The target is an HxlR-type helix-turn-helix domain protein from Bacteroidota.

Target sequence: MGKSNFKSEPGIERQLALQDALDILRGKWKILILRSLYLYGTMRFKDLLEASKNITPKVLSNELQQLELNLLITRTVNNTKPITVSYELTNHAIETLPVIKALIEFGLKHRKKIKDN

The starting binder is an antibody Fv: VH: QVQLQQSGPRLVRPSQTLSLTCAISGDSLNAKKRAWSWIRQSPSRGLEWLGRTYYFLDFDNDYAVSVKSRITVNPDTSRNQFTLQLNSVTPEDTALYYCAREALHSTSTDNLVIDYWGQGTLVTVSS VL: QSALTQPASVSGSPGQSITISCTGTSSDVDDNFLVNWYQQHPDKAPKVLLYENSKRASGVSSRFSGSKSGNTASLTISGLQAEDQADYHCSSNSYDEGVVFGGGTKLTVL

The predicted pose of the binder on its target:
């Protein structure tokens, strides 16, 4: 991948990294899906649909496709009758858990601040 | 199948530290979808939740505001047990103490349910 | 301290239905108010009866049912039996206060 370096300003690489993280994790659903897979392990499409209240099947399918493209989940087609599809976190997805935890912690502080005012 | 077995002294002097231990069998302290808590009960206060420990990347704790400055809940995964330490006790800390498991029973809510309780330990704080 | 209000006692005769209320603060609008219910016999630890307002824990008789209206949850025991004589506690989960219990209700079976 692109080589860092002392020739470029450190802020440029950090800005691009922030943009990548936002692109990968943006939207309402990707972080919720990752949290569900962490909590419940391997899940089928219908399990994720149930856990993600009010998501449509089309949106869920699109979110899963993007997570798979970014190497955060593995999609497995099972040889069952009927055929089932399962999803689970990759090792790379473990790197997102501290981000999810920080978002939860900030969200809780924010809700308290709003509630108190 | 899940069992919570409590141990620790039943008499503690004022200003000392109350220490209780809860040993878990049939489950794991660092299992997902669970928290491990201490609750006490007295005639004047009823049931009073004190705090919990739970695992998400590492162990975190939540403590009741009323005891937050004095309480520590310590997980010990090697022994599959967790402890309560309550510092600077007064006679008002006299109560029946329970350890408990809180668990998620639904995928659509974060509603923790206290589904297993230890046998209870009556701790008296007096001179 | 307790944000959940329960009656201190209720009584009923065998075969009757009784209801125990658990009321949260009305100053907060919260459609996600979820209540768990516990039964406690003398000298025993509590055990869970209902969770999420109305879902029965494993092994709990269908004589126990729950409902919620606004900020009040209700536990109803139908076909009251002598062994239902116990203390009943409601609780709710708060992200910043942990578990909040009601004051408890002593049910006497006459």
């Amino acid at each position: 991948m692109g080589k860092s370096n002392f020739k470029s300003e450190p802020g440029i690489e950090r800005q691009l990294a922030l943009q990548d993280a936002l692109d990968i994790l943006r939207g309402k659903w990707k972080i919720l899906i990752l949290r569900s897979l962490y909590l419940y392990g391997t899940m089928r499409f219908k399990d994720l649909l149930e856990a993600s209240k009010n998501i449509t099947p089309k949106v869920l399918s699109n979110e899963l496709q993007q997570l798979e493209l970014n190497l955060l989940i593995t999609r497995t087609v099972n040889n069952t009758k009927p055929i089932t599809v399962s999803y689970e976190l990759t090792n790379h997805a473990i790197e997102t858990l501290p981000v999810i935890k920080a978002l939860i912690e900030f969200g809780l502080k924010h809700r308290k601040k709003i509630k108190d005012n | 199948q899940v069992q919570l077995q409590q141990s620790g002294p039943r008499l503690v002097r004022p200003s000392q530290t109350l220490s209780l231990t809860c040993a878990i069998s049939g489950d794991s302290l660092n299992a997902k979808k669970r928290a491990w808590s201490w609750i006490r009960q007295s005639p004047s206060r009823g049931l009073e939740w004190l705090g919990r420990t739970y695992y998400f990347l590492d162990f975190d704790n939540d403590y009741a505001v009323s005891v937050k400055s004095r309480i520590t809940v310590n997980p010990d995964t090697s022994r599959n047990q967790f402890t309560l330490q309550l510092n600077s006790v007064t006679p008002e800390d006299t109560a029946l103490y329970y350890c408990a498991r809180e668990a998620l029973h639904s995928t659509s809510t974060d509603n923790l349910v206290i589904d297993y309780w230890g046998q209870g330990t009556l701790v008296t704080v007096s001179s | 301290q307790s944000a959940l209000t329960q009656p201190a006692s209720v009584s009923g005769s065998p075969g009757q239905s009784i209801t125990i209320s658990c009321t949260g603060t009305s100053s907060d609008v919260d459609d996600n108010f979820l209540v768990n219910w516990y039964q406690q016999h003398p000298d025993k630890a509590p055990k869970v009866l209902l969770y999420e307002n109305s879902k029965r824990a494993s092994g709990v008789s269908s004589r126990f049912s729950g409902s919620k209206s606004g900020n009040t949850a209700s536990l109803t025991i139908s076909g009251l039996q002598a062994e239902d004589q116990a203390d009943y506690h409601c609780s709710s989960n708060s992200y910043d206060e942990g578990v909040v219990f009601g004051g408890g209700t002593k049910l006497t079976v006459l």

The site is mostly helical. One part includes target R35, Y38, L39 and Y40, with D47 to K53 nearby. The other runs from L97 to K115 and mixes hydrophobic side chains with mostly positive charges.

Binder residues are labeled VH or VL and numbered sequentially along each chain, not by an antibody scheme. Every structure and binding outcome here comes from computation rather than experiment. Each variant is compared with the baseline, meaning the best design so far.

## Variant 1: VH F56->W

VH F56, in CDR-H2, rests against target Y38 and K101. Here's what tryptophan does to this binder: it lowers predicted affinity. The variant has no reliably modeled pose, so it is only an inference that the larger ring fits this spot poorly. F56 stays.

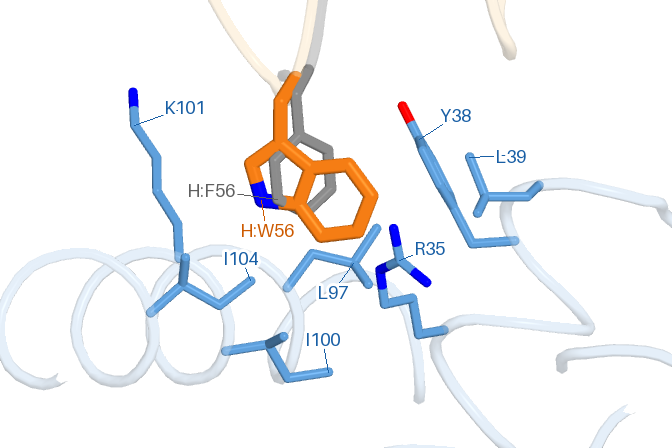
VH F56->W near target Y38, L97 and K101, with the old side chain gray, the new one orange and target residues blue. Throughout, dashed lines are the polar contacts of just the one model drawn; the text goes by what most predictions agree on, which may be fewer bonds.

## Variant 2: VH K32->M and VH L57->D

VH K32, in CDR-H1, hydrogen-bonds to the backbone of target Y38 and lies against Y38 and L39. VH L57, in CDR-H2, touches target L97 and P98. As a variant of the baseline, this pair is predicted to be a far weaker binder, and it is dropped.

The new contacts are uncertain. Methionine cannot donate a side-chain hydrogen bond, and aspartate brings charge to a nonpolar patch, so either could contribute.

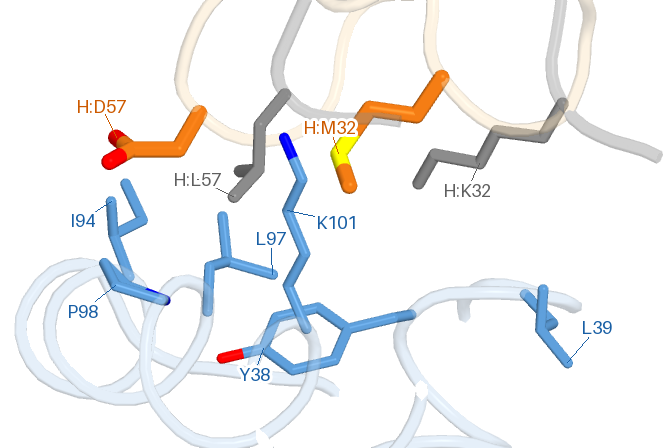
VH K32->M and L57->D with target Y38, L39, L97 and P98.

## Variant 3: VH D110->V

Let's talk about VH D110->V, which replaces a CDR-H3 aspartate that forms a salt bridge with target R35. It hurts predicted binding, so D110 stays. No dependable pose emerges, but valine cannot pair with arginine's charge, which is the likely cost.

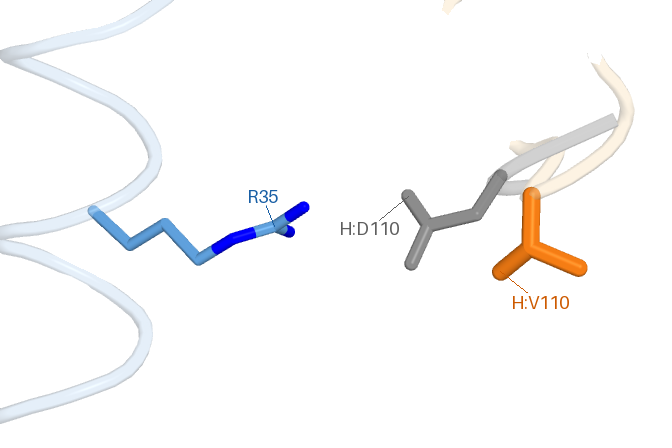
VH D110->V beside target R35, with the variant overlaid on the baseline pose.

## Variant 4: VH K32->V

This time VH K32 changes alone, replacing the side chain that reaches target Y38 and L39. If this substitution is made, the binder is expected to bind worse. Its placement is unresolved, though a short, branched side chain presumably lacks both lysine's reach and its bond to the Y38 backbone. The baseline keeps lysine.

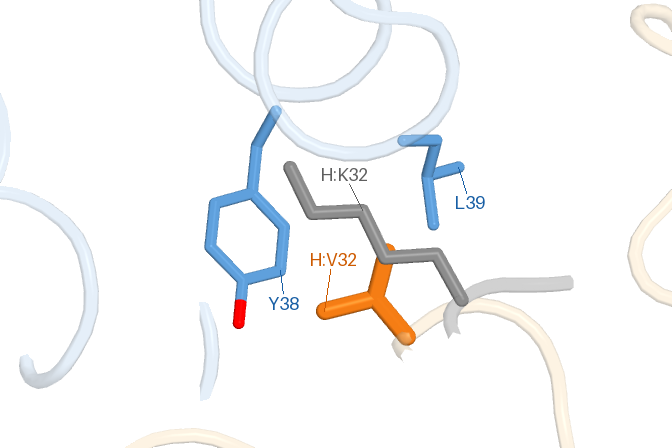
VH K32->V next to target Y38 and L39.

## Variant 5: VH K32->N and VH S106->T

The lysine at target Y38 and L39 now changes along with VH S106, a CDR-H3 residue whose backbone hydrogen-bonds to target Y40. The computed call is greatly weakened binding, and neither substitution is kept.

There is no trustworthy structure to inspect. Asparagine may be too short to stand in for lysine, and threonine's extra methyl may disturb the loop, but their effects cannot be separated.

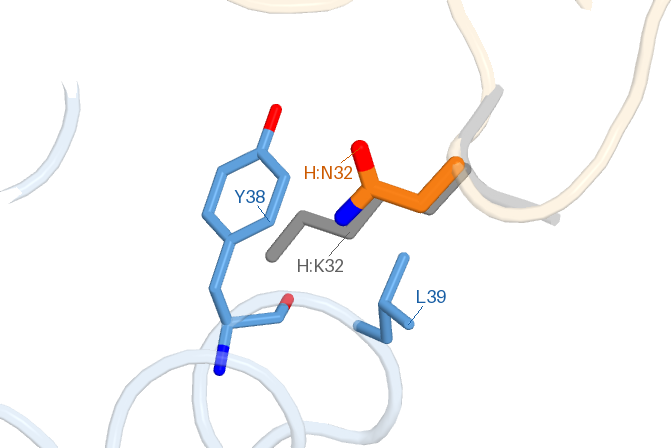
VH K32->N by target Y38 and L39, with the variant overlaid on the baseline pose.

## Variant 6: VH L104->V

VH L104, in CDR-H3, only grazes target Y40. Here's what valine does there: it sharply lowers predicted affinity, so leucine stays. The variant cannot be placed with confidence, and so faint a contact doesn't explain the loss. Perhaps leucine supports the loop's shape.

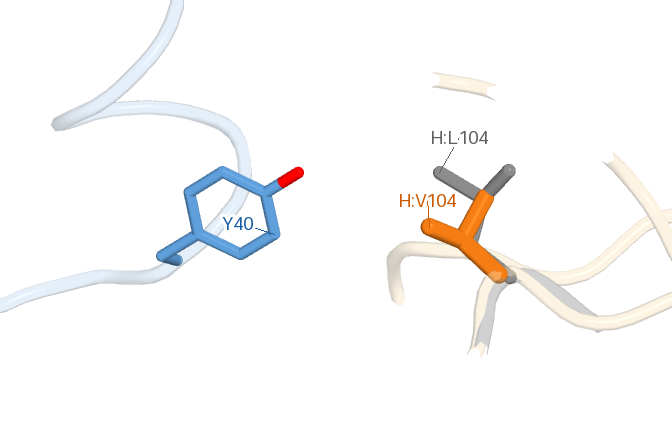
VH L104->V near target Y40.

## Variant 7: VH L57->A and VH N111->E

VH L57 sits on target L97 and P98, while VH N111, in CDR-H3, has no consistent target contact. This version of the baseline is a weaker binder in the prediction and is set aside.

Its pose is uncertain. Trimming leucine plausibly gives up hydrophobic contact, although the added charge in CDR-H3 could also matter.

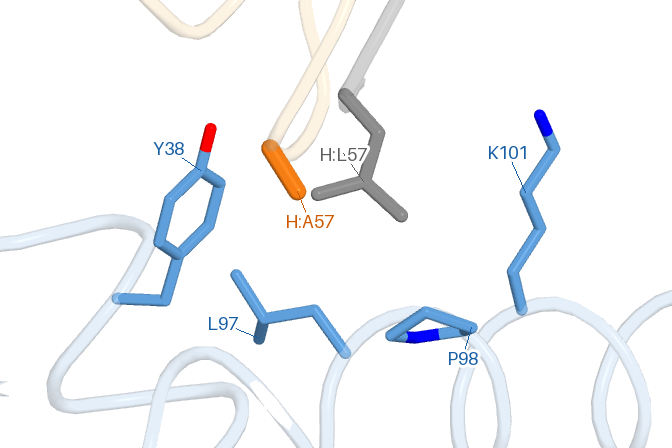
VH L57->A with target Y38, L97, P98 and K101.

## Variant 8: VH L57->A and VL Y95->D

Let's take the same trim beside target L97 and P98, now paired with a substitution at VL Y95, a CDR-L3 residue leaning on target L108 and R111. The pair badly hurts predicted binding and is discarded.

Again the model gives no firm pose. Losing nonpolar surface at both ends of this helical stretch may be the cause, but neither substitution is tested alone.

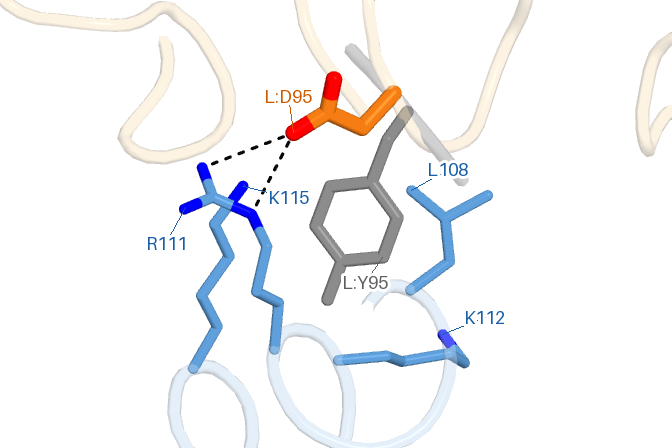
VL Y95->D among target L108, R111, K112 and K115.

## Variant 9: VH K33->R

VH K33, in CDR-H1, lies against target L39 and Y40. If it becomes arginine, the binder is predicted to bind better, and this becomes the baseline.

VH R33 keeps both contacts and adds a hydrogen bond to the backbone of target L39. The charge is unchanged, so the gain probably comes from arginine's longer reach and additional donor groups.

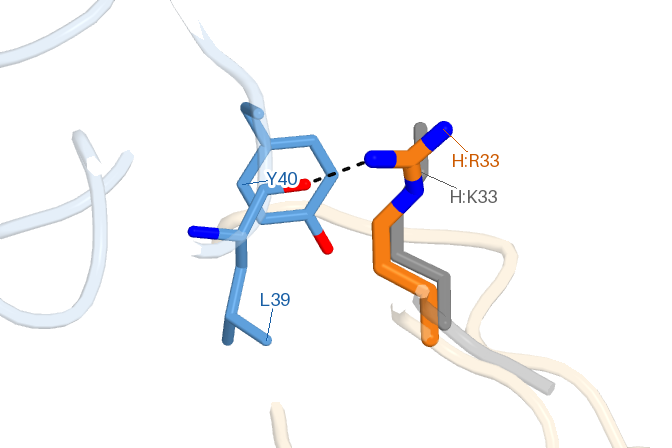
VH K33->R beside target L39 and Y40.

## Variant 10: VH R34->V and VH T107->L

VH R34, in CDR-H1, makes no persistent target contact, and VH T107, in CDR-H3, touches target Y40 and A51. The computed call is improved binding, so both substitutions carry forward.

VH L107 retains those neighbors and extends to target D47 and E50, while VH V34 still has no steady partner on the target. Elsewhere, VL Y95 loses touch with target L108. Leucine's broader coverage is a plausible reason for the gain, but an indirect effect of V34 cannot be excluded.

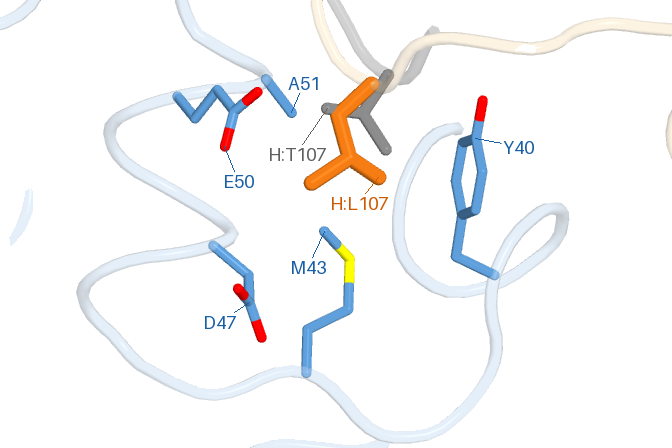
VH T107->L with target Y40, M43, D47, E50 and A51.

## Variant 11: VH L107->H

VH L107 now covers target Y40, D47, E50 and A51. Here's what histidine does in its place: it leaves predicted affinity about the same, and the baseline keeps leucine.

Histidine contacts target Y40, M43, D47 and A51 and hydrogen-bonds to E50. That bond may only repay the cost of taking polar groups out of water.

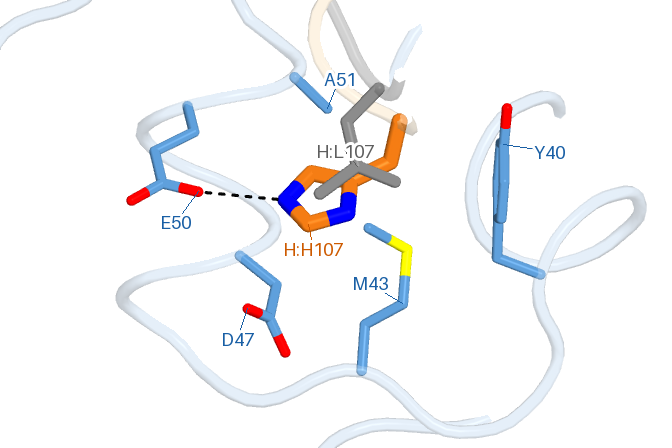
VH L107->H with target Y40, M43, D47, E50 and A51.

## Variant 12: VH F56->M

In the current baseline, VH F56 nestles against target Y38, L97 and K101, and its backbone hydrogen-bonds to K101. The methionine variant is modeled as a weaker binder and is not kept.

Methionine only brushes those residues, and VH L57 loses a contact with target K101. Since tryptophan also does worse, the spot seems to favor phenylalanine's particular size and flat shape.

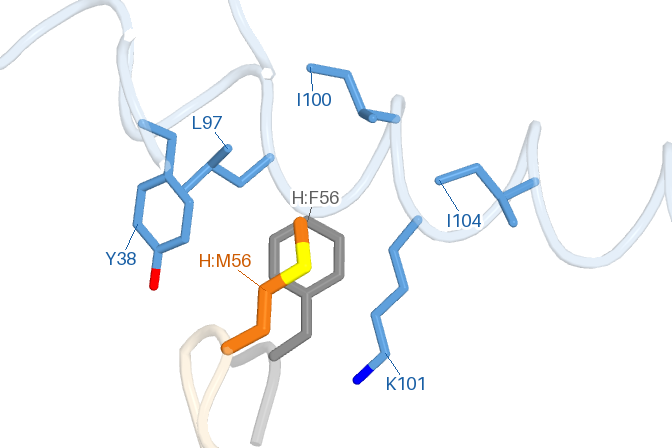
VH F56->M among target Y38, L97, I100, K101 and I104.

## Variant 13: VL Y95->F

Let's talk about VL Y95->F, which removes the hydroxyl from a ring currently touching target R111 and K115. It helps predicted binding and joins the baseline.

VL F95 keeps those contacts and also meets target L108 and K112. Without the hydroxyl, the ring can probably settle better against the leucine and the hydrocarbon stems of the basic residues.

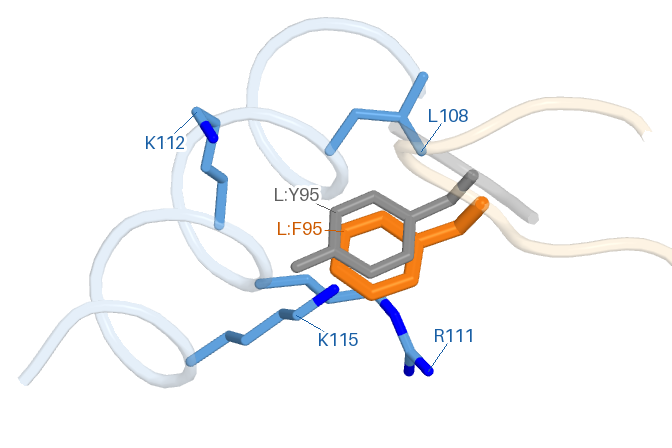
VL Y95->F among target L108, R111, K112 and K115.

## Variant 14: VH K32->R and VL F95->D

VH K32 bonds to the target Y38 backbone and touches Y38 and L39, while VL F95 spans target L108, R111, K112 and K115. The computed call for replacing both is weakened binding, so the baseline stands.

VH R32 keeps its hold on target Y38 but loses L39. VL D95 trades the ring's packing for salt bridges with target R111 and K115. Those bridges may be worth less than the buried surface they replace, though the arginine could share the blame.

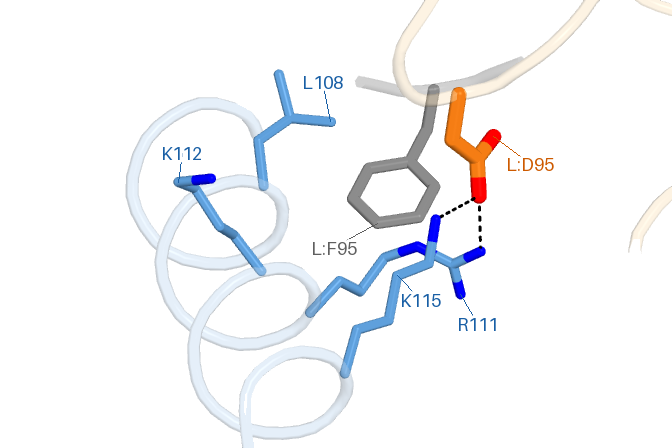
VL F95->D among target L108, R111, K112 and K115.

## What this target wants

The best design carries VH K33->R, R34->V and T107->L plus VL Y95->F. It is predicted to bind far better than the start, and its interface is modeled with confidence.

Final sequence: VH: QVQLQQSGPRLVRPSQTLSLTCAISGDSLNAKRVAWSWIRQSPSRGLEWLGRTYYFLDFDNDYAVSVKSRITVNPDTSRNQFTLQLNSVTPEDTALYYCAREALHSLSTDNLVIDYWGQGTLVTVSS VL: QSALTQPASVSGSPGQSITISCTGTSSDVDDNFLVNWYQQHPDKAPKVLLYENSKRASGVSSRFSGSKSGNTASLTISGLQAEDQADYHCSSNSFDEGVVFGGGTKLTVL

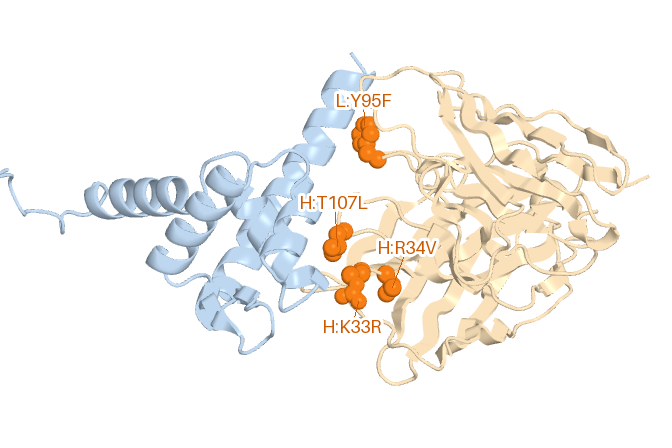
The whole final complex, with the target pale blue, the binder pale orange and side chains that differ from the start as orange spheres.

Around target Y38 to Y40, the predictions favor long hydrogen-bond donors that reach the backbone: lysine at VH 32 and arginine at VH 33. At VH 107, leucine and histidine serve about equally against target Y40 and its neighbors.

Along the stretch from target L97 to K115, they favor phenylalanine at both VH 56 and VL 95, and probably leucine at VH 57. Acidic residues complement this packing: VH D58 and D60 pair with target K101, VL D96 and E97 with target K115, and VH D110 with target R35 in the other part of the site.

The predictions argue against removing the VH D110 charge, shortening VH K32, or replacing VH F56 with a bulkier ring or a flexible chain. Aspartate at VH 57 or VL 95 also looks unfavorable, though that evidence comes only from paired substitutions. They also favor keeping VH L104, despite how little of the target it touches.